Client: The target is a DUF1330 domain-containing protein from Betaproteobacteria.

Target sequence: MPAYIVVDTVIKNEAEMEQYKLRAKPLVEKFGGQYLARGGQLVVKEHKLWSPTRIVLLRFDSVKQAEDFYESVEYQELLPVSRKAADRTFLIVEGIE

Starting antibody Fv: VH: QVQLQQPGSELVRPGASVKLSCKASGYDFTFFFRHWVKQRPGQGLEWIGNILPFFDIINYNEKFKRKATLTVDTSSNTAYMELSSLTSEDSAVYFCTVLAAGYWGQGTSVTVSS VL: DVVMTQTPLSLPVSLGDQASISCRSSQSSVPGNRIPFRHWYLQKPGQSPKLLIYKVSDLQSGVPDRFSGSGSGTDFTLKISRVEAEDLGVYFCSQSVEGIQTFGGGTKLEIK

Predicted complex (target, then binder):
């Protein structure tokens, strides 16, 4: 069963966010992840639960692979960088396809 | 091959300061944290802090905030830790490490002696 | 601050024995939805520490399968099914939170 990482991001510092993105992309790929959306146009129809602003969507072959990426030493050391550059909601959801 | 080079030993007087170096070679660690770890003889490991200079991120263990100052010279790929107001409690081996890549220096033995 | 408590501090063994080392964290969770990862390091005499087990039970590449890790919450354990001479040294448990480390006091595995 595939898994999807959904990240909603409010950028606080553009330059730092660009450097985070440069390190994050090869790490996503190392763990078998694929970007399906990366800050493209977002059309919000309803937002009673939260008001997303910038969505990243990643696909992994399994929840385990997505968790291995997030829990990797390399990615965990990126988390202080991401917190400096942005505020995020980050979740993993099991998909059907 | 990848190495973290530290001087073998330093002999210093109480009350002085010492600046320990950790030169990385064989790989570009510009975007990796450099960590420092203290080990007193016959005792455990204490994490001192880490530094990632590109993002101006420095974290200290509260115990070492007034003892240690971390810097990096990015042009030479060398991390530094300065220890101030040295006492016998500071006599230890000090390791540098890039934890995300699994590399450790051999450590510098600092001896504080009058 | 979190405290990592290891027991025993010294573990005398004969070669071929089983060995078991325990670690307890004073803290089961951390603020801000951060994850406290639990690792084990081995430091052989005259050497730097080396990662042995990460995330409680995952063996680092090249680590023999006579090593195992287990645990949940605040308590976790390293076991060696048959101690060999190359296993002697000091074992440290650790917590890692976004790269910030706390180490246990160490357990010296040594010959009786």
């Amino acid at each position: 069963m595939p898994a999807y990482i959904v990240v909603d991001t409010v950028i606080k510092n553009e330059a730092e966010m660009e450097q985070y993105k440069l390190r994050a992309k090869p790490l996503v790929e190392k763990f078998g992840g694929q970007y399906l959306a990366r800050g493209g146009q977002l059309v919000v129809k309803e937002h009673k639960l939260w008001s997303p602003t910038r969505i990243v969507l990643l696909r992994f072959d399994s929840v385990k692979q997505a968790e291995d990426f997030y829990e990797s030493v390399e990615y965990q050391e990126l988390l202080p960088v991401s917190r400096k550059a942005a505020d995020r909601t980050f979740l993993i959801v099991e998909g059907i396809e | 091959q990848v190495q973290l080079q530290q001087p073998g030993s330093e002999l210093v007087r109480p009350g002085a300061s010492v600046k320990l170096s950790c030169k990385a070679s064989g790989y570009d660690f510009t975007f990796f944290f450099r960590h420092w770890v203290k080990q007193r003889p016959g005792q455990g490991l204490e994490w001192i802090g880490n530094i990632l200079p590109f993002f101006d991120i420095i974290n200290y263990n509260e115990k070492f905030k007034r003892k240690a100052t971390l810097t990096v010279d990015t042009s030479s790929n060398t991390a530094y830790m300065e220890l101030s107001s040295l006492t016998s409690e500071d006599s230890a081996v000090y390791f540098c490490t890039v934890l995300a890549a699994g590399y450790w220096g051999q450590g510098t033995s600092v001896t504080v002696s009058s | 601050d979190v405290v990592m408590t290891q027991t025993p501090l010294s573990l005398p063994v004969s070669l071929g024995d089983q060995a078991s080392i325990s670690c307890r964290s004073s803290q089961s969770s951390v603020p801000g939805n951060r994850i406290p990862f639990r690792h084990w390091y081995l430091q052989k005499p005259g050497q730097s520490p080396k990662l042995l087990i990460y995330k409680v039970s995952d063996l680092q590449s090249g680590v023999p399968d006579r090593f195992s890790g287990s645990g949940s919450g605040t308590d976790f354990t390293l076991k060696i099914s048959r101690v060999e001479a190359e296993d002697l040294g000091v074992y440290f448990c650790s917590q890692s939170v976004e790269g910030i480390q706390t180490f246990g006091g160490g357990t010296k595995l040594e010959i009786k």

Consultant: All structures and outcomes here are computed predictions, not laboratory measurements.

Client: Numbering runs sequentially along each chain, with H: for heavy, L: for light and no prefix for the target. The first design is H:F32W/H:F33Y/H:F55W/L:G99V. Originally, H:F32 grazes R23, H:F33 rests on E77, H:F55 covers E16, Q19 and V81, and L:G99 brushes E77. What happens?

Consultant: It is predicted to bind far worse, with no reliable pose. Enlarging four residues may overcrowd the interface. The starting design remains the template, the best so far.

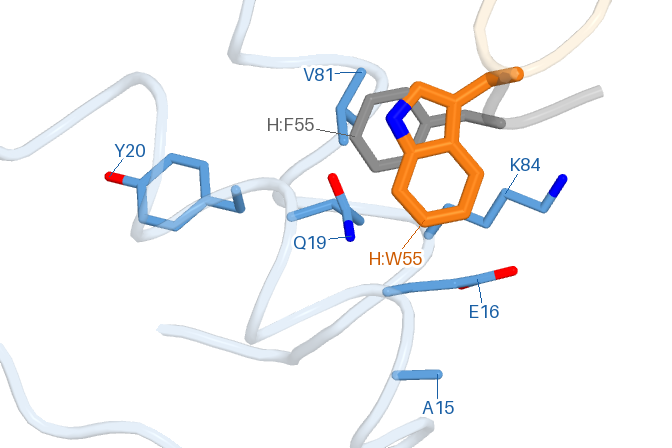
H:F55W near E16, Q19 and V81, with the old side chain gray, the new one orange and target residues blue. In every panel, a dashed line is a polar contact in that particular model; some don't hold up in repeat predictions, and the text doesn't count them.

Client: What about L:F37L, where the phenylalanine lies against E71 and Q76?

Consultant: That is predicted to boost binding and becomes the template. Leucine keeps both contacts, while H:F33 gains P80, L:R34 settles against R83 and L:I35 reaches E71. A smaller hydrophobic group may let the surfaces sit closer.

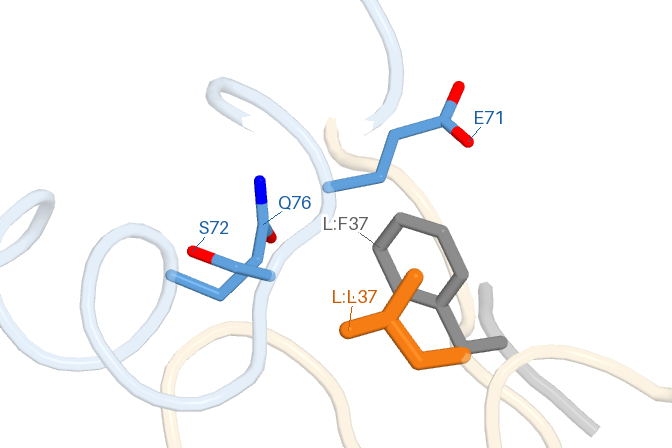
L:F37L beside E71, S72 and Q76.

Client: And H:F55W/H:L99R/L:R34Y/L:E98R? H:F55 covers E16, Q19 and V81, and H:L99 grazes V73 and E77. L:R34 touches the similarly charged R83, while L:E98 forms a salt bridge with R83 and meets L79 and P80.

Consultant: This is a much poorer predicted binder, without a dependable pose. Reversing the charge that pairs with R83 could contribute, though that change is not isolated.

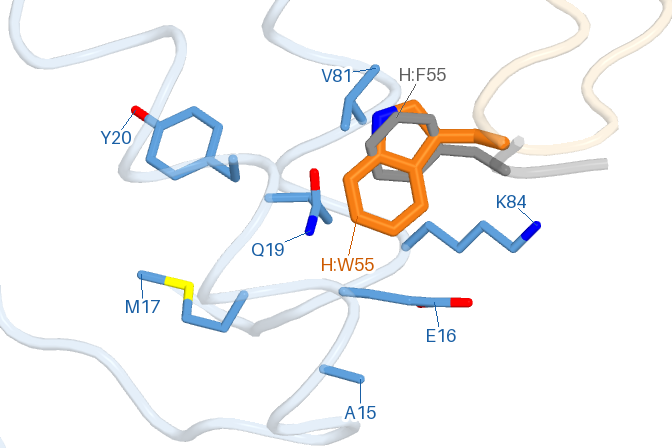
H:F55W among E16, Q19, V81 and K84.

Client: How does H:L99P fare? The leucine only skims V73 and E77.

Consultant: It is predicted to diminish binding. Proline skims the same residues and L:L37 gains V73, but H:F33 loses P80 and L:R34 no longer rests on R83. Proline's constrained backbone may shift the fit.

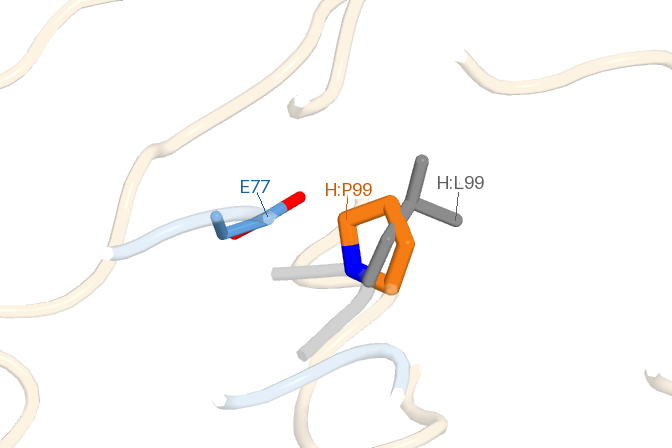
H:L99P next to E77.

Client: What does L:R34Y do alone, replacing the arginine that sits against R83?

Consultant: The design is expected to be a far weaker binder. Tyrosine hardly reaches R83, and L:I35 loses Y70. In this version of the loop, lost packing seems to outweigh any relief from charge repulsion.

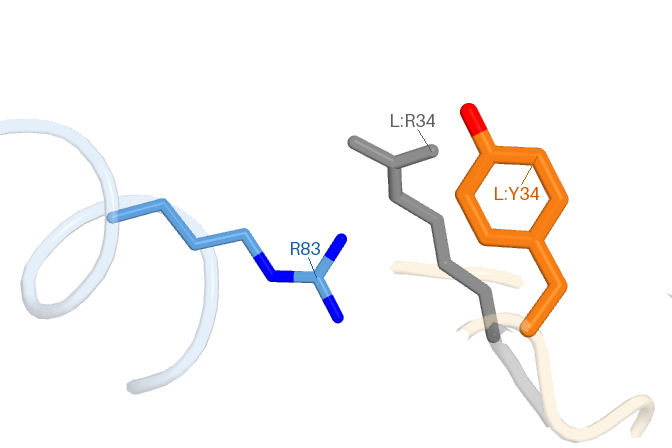
L:R34Y next to R83.

Client: Consider L:N33G/L:E98G. L:N33 has no lasting contact, while L:E98 meets L79 and P80 and pairs with R83.

Consultant: Predicted binding is far worse, and the pose is uncertain. Glycine cannot supply the glutamate's packing or salt bridge, a plausible cause, though the two substitutions cannot be separated.

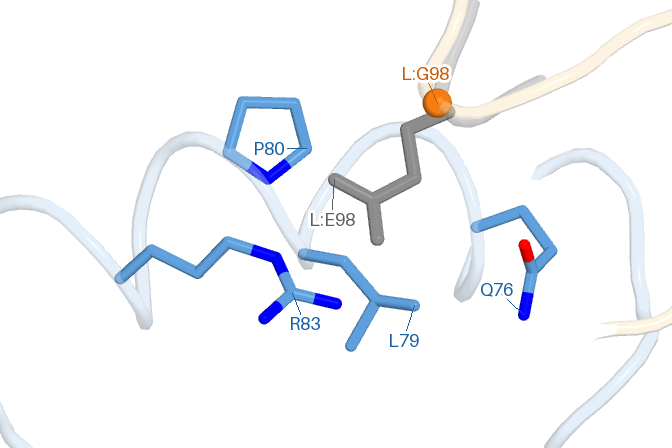
L:E98G laid onto the template's pose, near L79, P80 and R83.

Client: And H:F33L/H:F55Y? H:F33 lies on E77 and P80, and H:F55 on E16, Q19 and V81.

Consultant: The pair is predicted to bind worse. Leucine loses P80, and tyrosine hydrogen-bonds to Q19 but loses E16. H:A100 and L:L37 both gain V73, apparently too little to replace the phenylalanines' coverage.

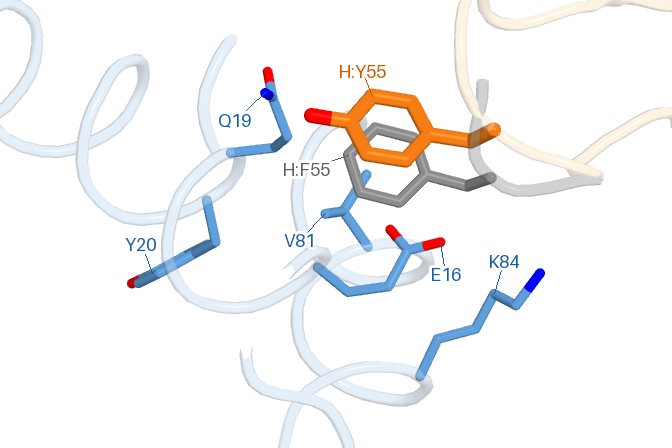
H:F55Y beside E16, Q19 and V81.

Client: What about H:D56N/L:G99A? H:D56 makes no consistent contact, and L:G99 just brushes E77.

Consultant: This is a better predicted binder and the new template. H:N56 still stays clear of the target, L:A99 lightly touches Q76, E77 and P80, and L:I35 loses E71. The contacts explain little. Filling a small gap or removing a negative charge might help.

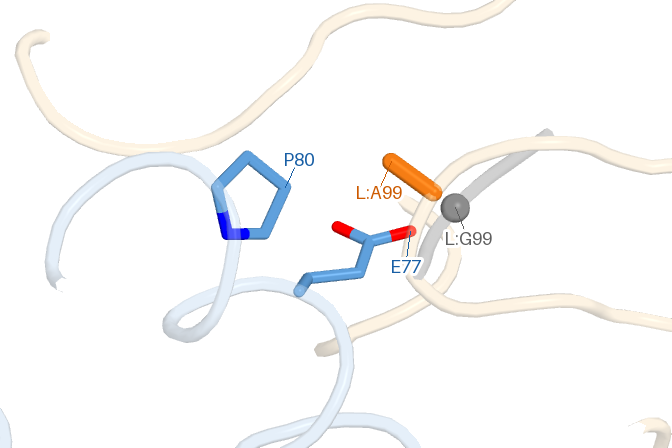
L:G99A near E77 and P80.

Client: Next is H:F33N/H:F54N/L:E98H/L:A99Y. H:F33 contacts E77 and P80, H:F54 meets Q19, L:E98 engages L79, P80 and R83, and L:A99 skims Q76, E77 and P80.

Consultant: These substitutions are predicted to diminish binding sharply, leaving no trustworthy pose. Losing two heavy-chain rings and a salt bridge may hurt, as may putting tyrosine in alanine's space.

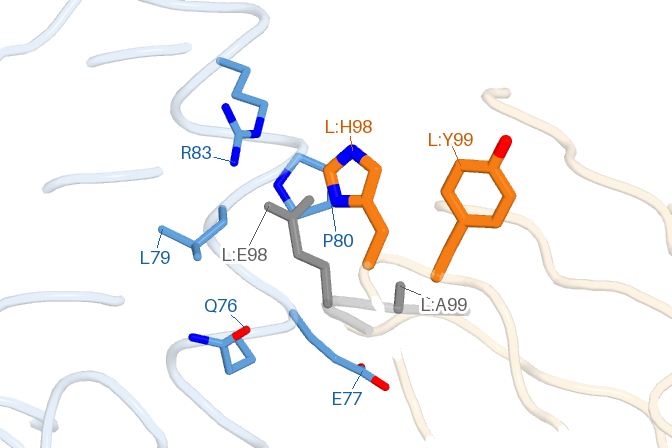
L:E98H/L:A99Y laid onto the template's pose, near E77, P80 and R83.

Client: How about H:N56D/L:S29P/L:R34Y/L:I35K? The first two positions have no regular partner, L:R34 leans on R83, and L:I35 on Y70.

Consultant: A much weaker binder is expected. L:K35 trades the Y70 contact for a salt bridge to E71, and the other three new residues make no stable contact. The charge pair apparently cannot offset the lost packing, and proline may also distort the loop.

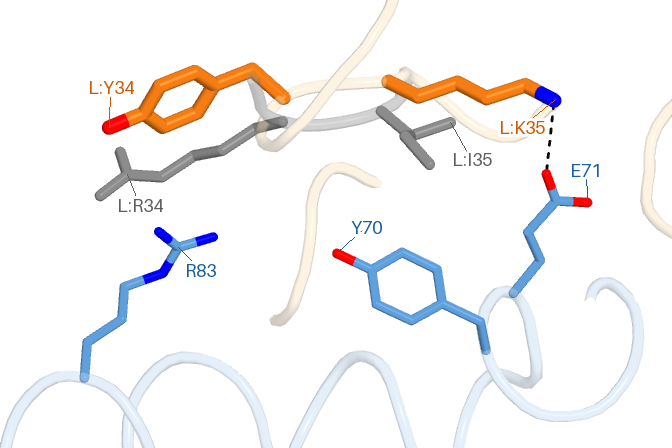
L:R34Y/L:I35K with Y70, E71 and R83.

Client: And H:F32Y/H:F33Y/H:L52A/H:F55D? In the template, H:F32 meets R23, H:F33 meets E77 and P80, H:L52 grazes V81, and H:F55 covers E16, Q19 and V81.

Consultant: It is predicted to bind far worse. H:Y32 moves to E74, H:Y33 keeps only E77, and H:A52 loses touch. H:F31 and H:F54 leave Q19, while H:A100 exchanges E77 for V73. H:D55 lies near the likewise negative E16, so repulsion probably compounds the lost packing.

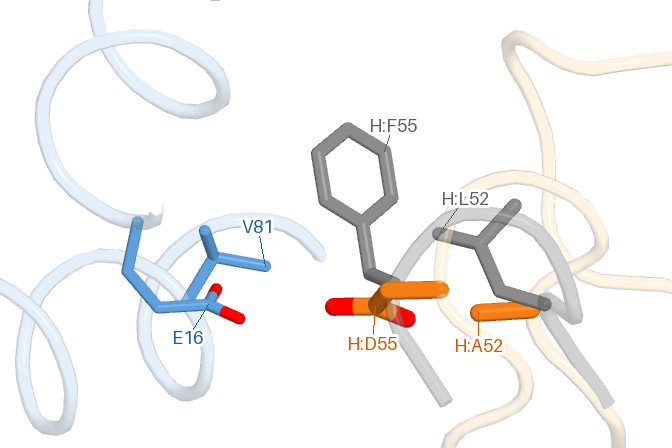
H:L52A/H:F55D near E16 and V81, with the old binder laid onto the new pose.

Client: What of H:L52V/H:I57V/H:A100L/L:L37N? H:L52 brushes V81, H:I57 contacts P80 and K84, H:A100 sits on E74 and E77, and L:L37 on E71 and Q76.

Consultant: That gives a far poorer predicted binder, with no convincing pose to explain it. Leucine might crowd the H:A100 site while the other substitutions remove hydrophobic surface.

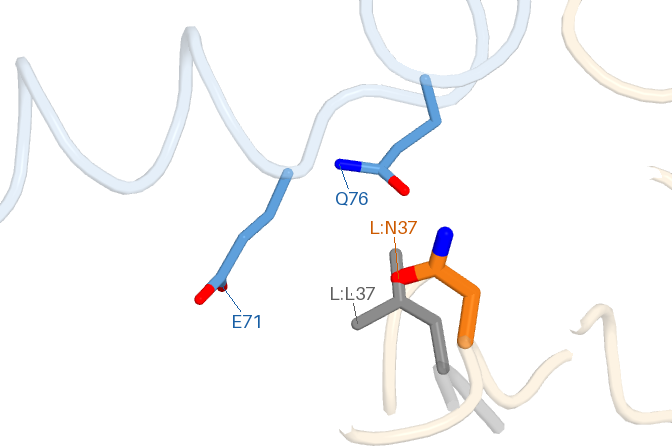
L:L37N laid onto the template's pose, beside E71 and Q76.

Client: Take H:F32Q/L:G32E/L:N33G/L:R34Y. H:F32 rests on R23, L:G32 grazes R83, L:N33 has no firm contact, and L:R34 lies against R83.

Consultant: This design is expected to be a stronger binder and becomes the template. Backbone hydrogen bonds now link L:E32 to R83, L:G33 to Y70 and Q76, and L:I35 to Q76. L:Y34 lies across L79, P80 and R83, and the L:I35 side chain shifts from Y70 to E71 and Q76. Meanwhile H:Q32 only skims R23, H:F33 loses P80 and L:L37 loses E71.

L:R34Y alone is predicted to hurt, so its neighbours probably matter. Glycine at L:33 may let the loop reshape and seat the tyrosine, but no single substitution can take the credit.

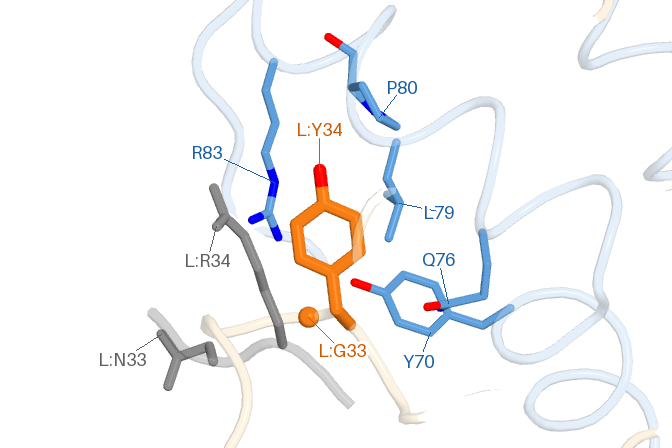
L:N33G/L:R34Y with Y70, Q76, L79, P80 and R83.

Client: And H:F54G/H:I57M? H:F54 touches Q19, and H:I57 touches P80, V81 and K84.

Consultant: Together they are predicted to boost binding, and both enter the template. Methionine keeps the isoleucine's partners, H:G54 and H:P53 form backbone hydrogen bonds to R23, H:F31 gains P26, and H:F55 gains K84. Removing the ring may give R23 access to the backbone, though methionine could also contribute.

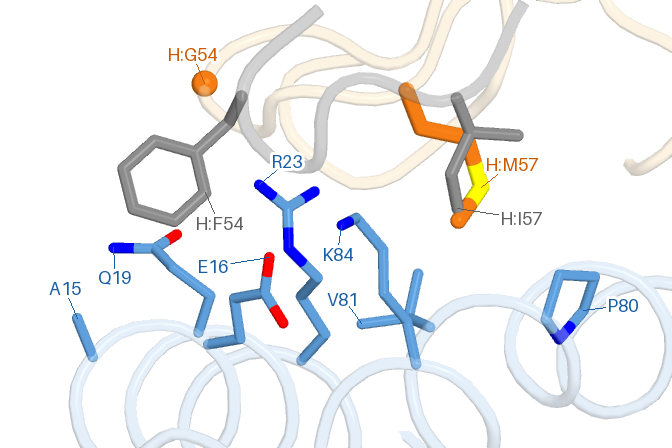
H:F54G/H:I57M with Q19, R23, P80, V81 and K84.

Client: What about H:P53V/L:E32G/L:G33S/L:L37I? Backbone hydrogen bonds join H:P53 to R23, L:E32 to R83, and L:G33 to Y70 and Q76. L:L37 meets V73 and Q76.

Consultant: It is predicted to bind much worse. All those bonds vanish, and L:I37 keeps only Q76. H:F31 trades P26 for Q19, L:Y34 trades P80 for R83, and H:M57 loses V81, while L:K55 gains a salt bridge to D68. Both loops have probably lost the shapes that suit the target.

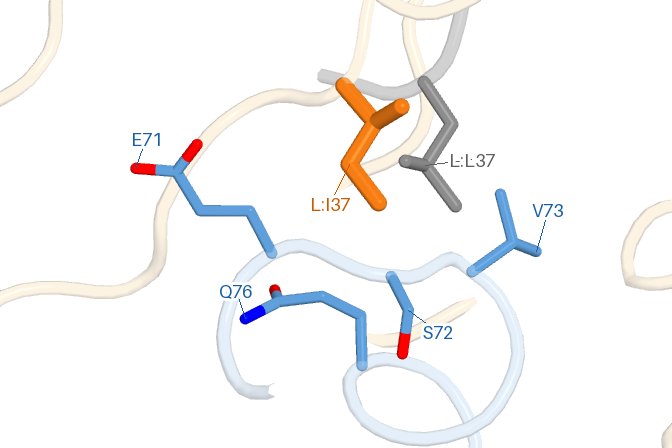
L:L37I near E71, V73 and Q76.

Client: How does H:G54P/H:L99S/L:Y34T/L:I35D fare? H:G54 bonds to R23, H:L99 rests on V73 and E77, and L:Y34 on L79 and P80. L:I35 touches E71 and Q76, with a backbone bond to Q76.

Consultant: It is expected to be a far weaker binder. H:P54 loses the R23 bond, H:S99 only grazes its partners, and H:F55 loses V81 and K84. L:T34 swaps packing for a hydrogen bond to R83, and L:D35 keeps Q76 but puts negative charge beside E71. L:E98 regains P80 and its R83 salt bridge, and L:A99 gains E77, but the losses and repulsion seem to dominate.

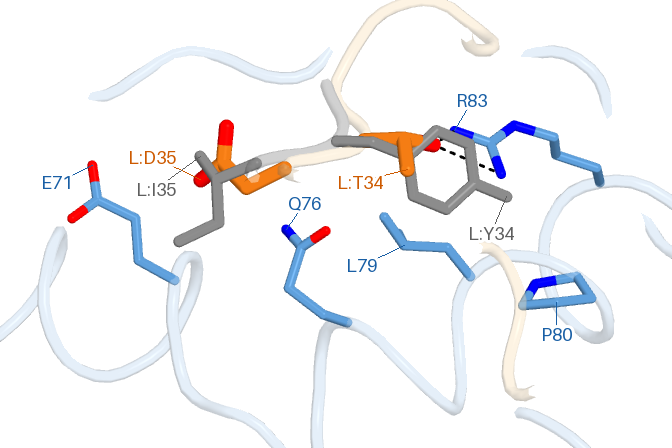
L:Y34T/L:I35D with E71, Q76, L79, P80 and R83.

Client: Which design is best overall?

Consultant: The one carrying H:F32Q/H:F54G/H:D56N/H:I57M and L:G32E/L:N33G/L:R34Y/L:F37L/L:G99A. It is predicted to bind far better than the start, with a confidently modelled interface.

Final sequence: VH: QVQLQQPGSELVRPGASVKLSCKASGYDFTFQFRHWVKQRPGQGLEWIGNILPGFNMINYNEKFKRKATLTVDTSSNTAYMELSSLTSEDSAVYFCTVLAAGYWGQGTSVTVSS VL: DVVMTQTPLSLPVSLGDQASISCRSSQSSVPEGYIPLRHWYLQKPGQSPKLLIYKVSDLQSGVPDRFSGSGSGTDFTLKISRVEAEDLGVYFCSQSVEAIQTFGGGTKLEIK

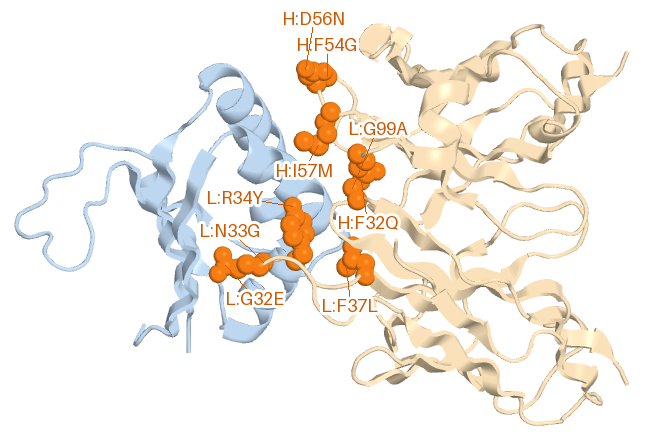
The final complex, with the target pale blue, the binder pale orange and side chains that differ from the start as orange spheres.

Client: So what does this target want from a binder?

Consultant: The predictions favor backbone hydrogen bonds surrounded by hydrophobic packing on the target's helices. H:T30, H:P53 and H:G54 bond to R23, while L:E32, L:G33 and L:I35 together engage Y70, Q76 and R83. Glycine seems to suit H:54 and L:33, and tyrosine at L:34 is favored only alongside the changed neighbouring loop residues.

For packing, they favor phenylalanines at H:31, H:33 and H:55, aliphatic or methionine side chains at H:57, H:99 and L:35, leucine at L:37, and small residues at H:100 and L:99. H:H35 bonds to E77 and L:K55 to the E71 backbone, though neither is varied.

They disfavor proline at H:99 and designs that place acids beside E16 or E71, replace L:E98, or trade packing for a lone polar contact. Most of these preferences come from combined substitutions, so they are firmer as a pattern than at any one position.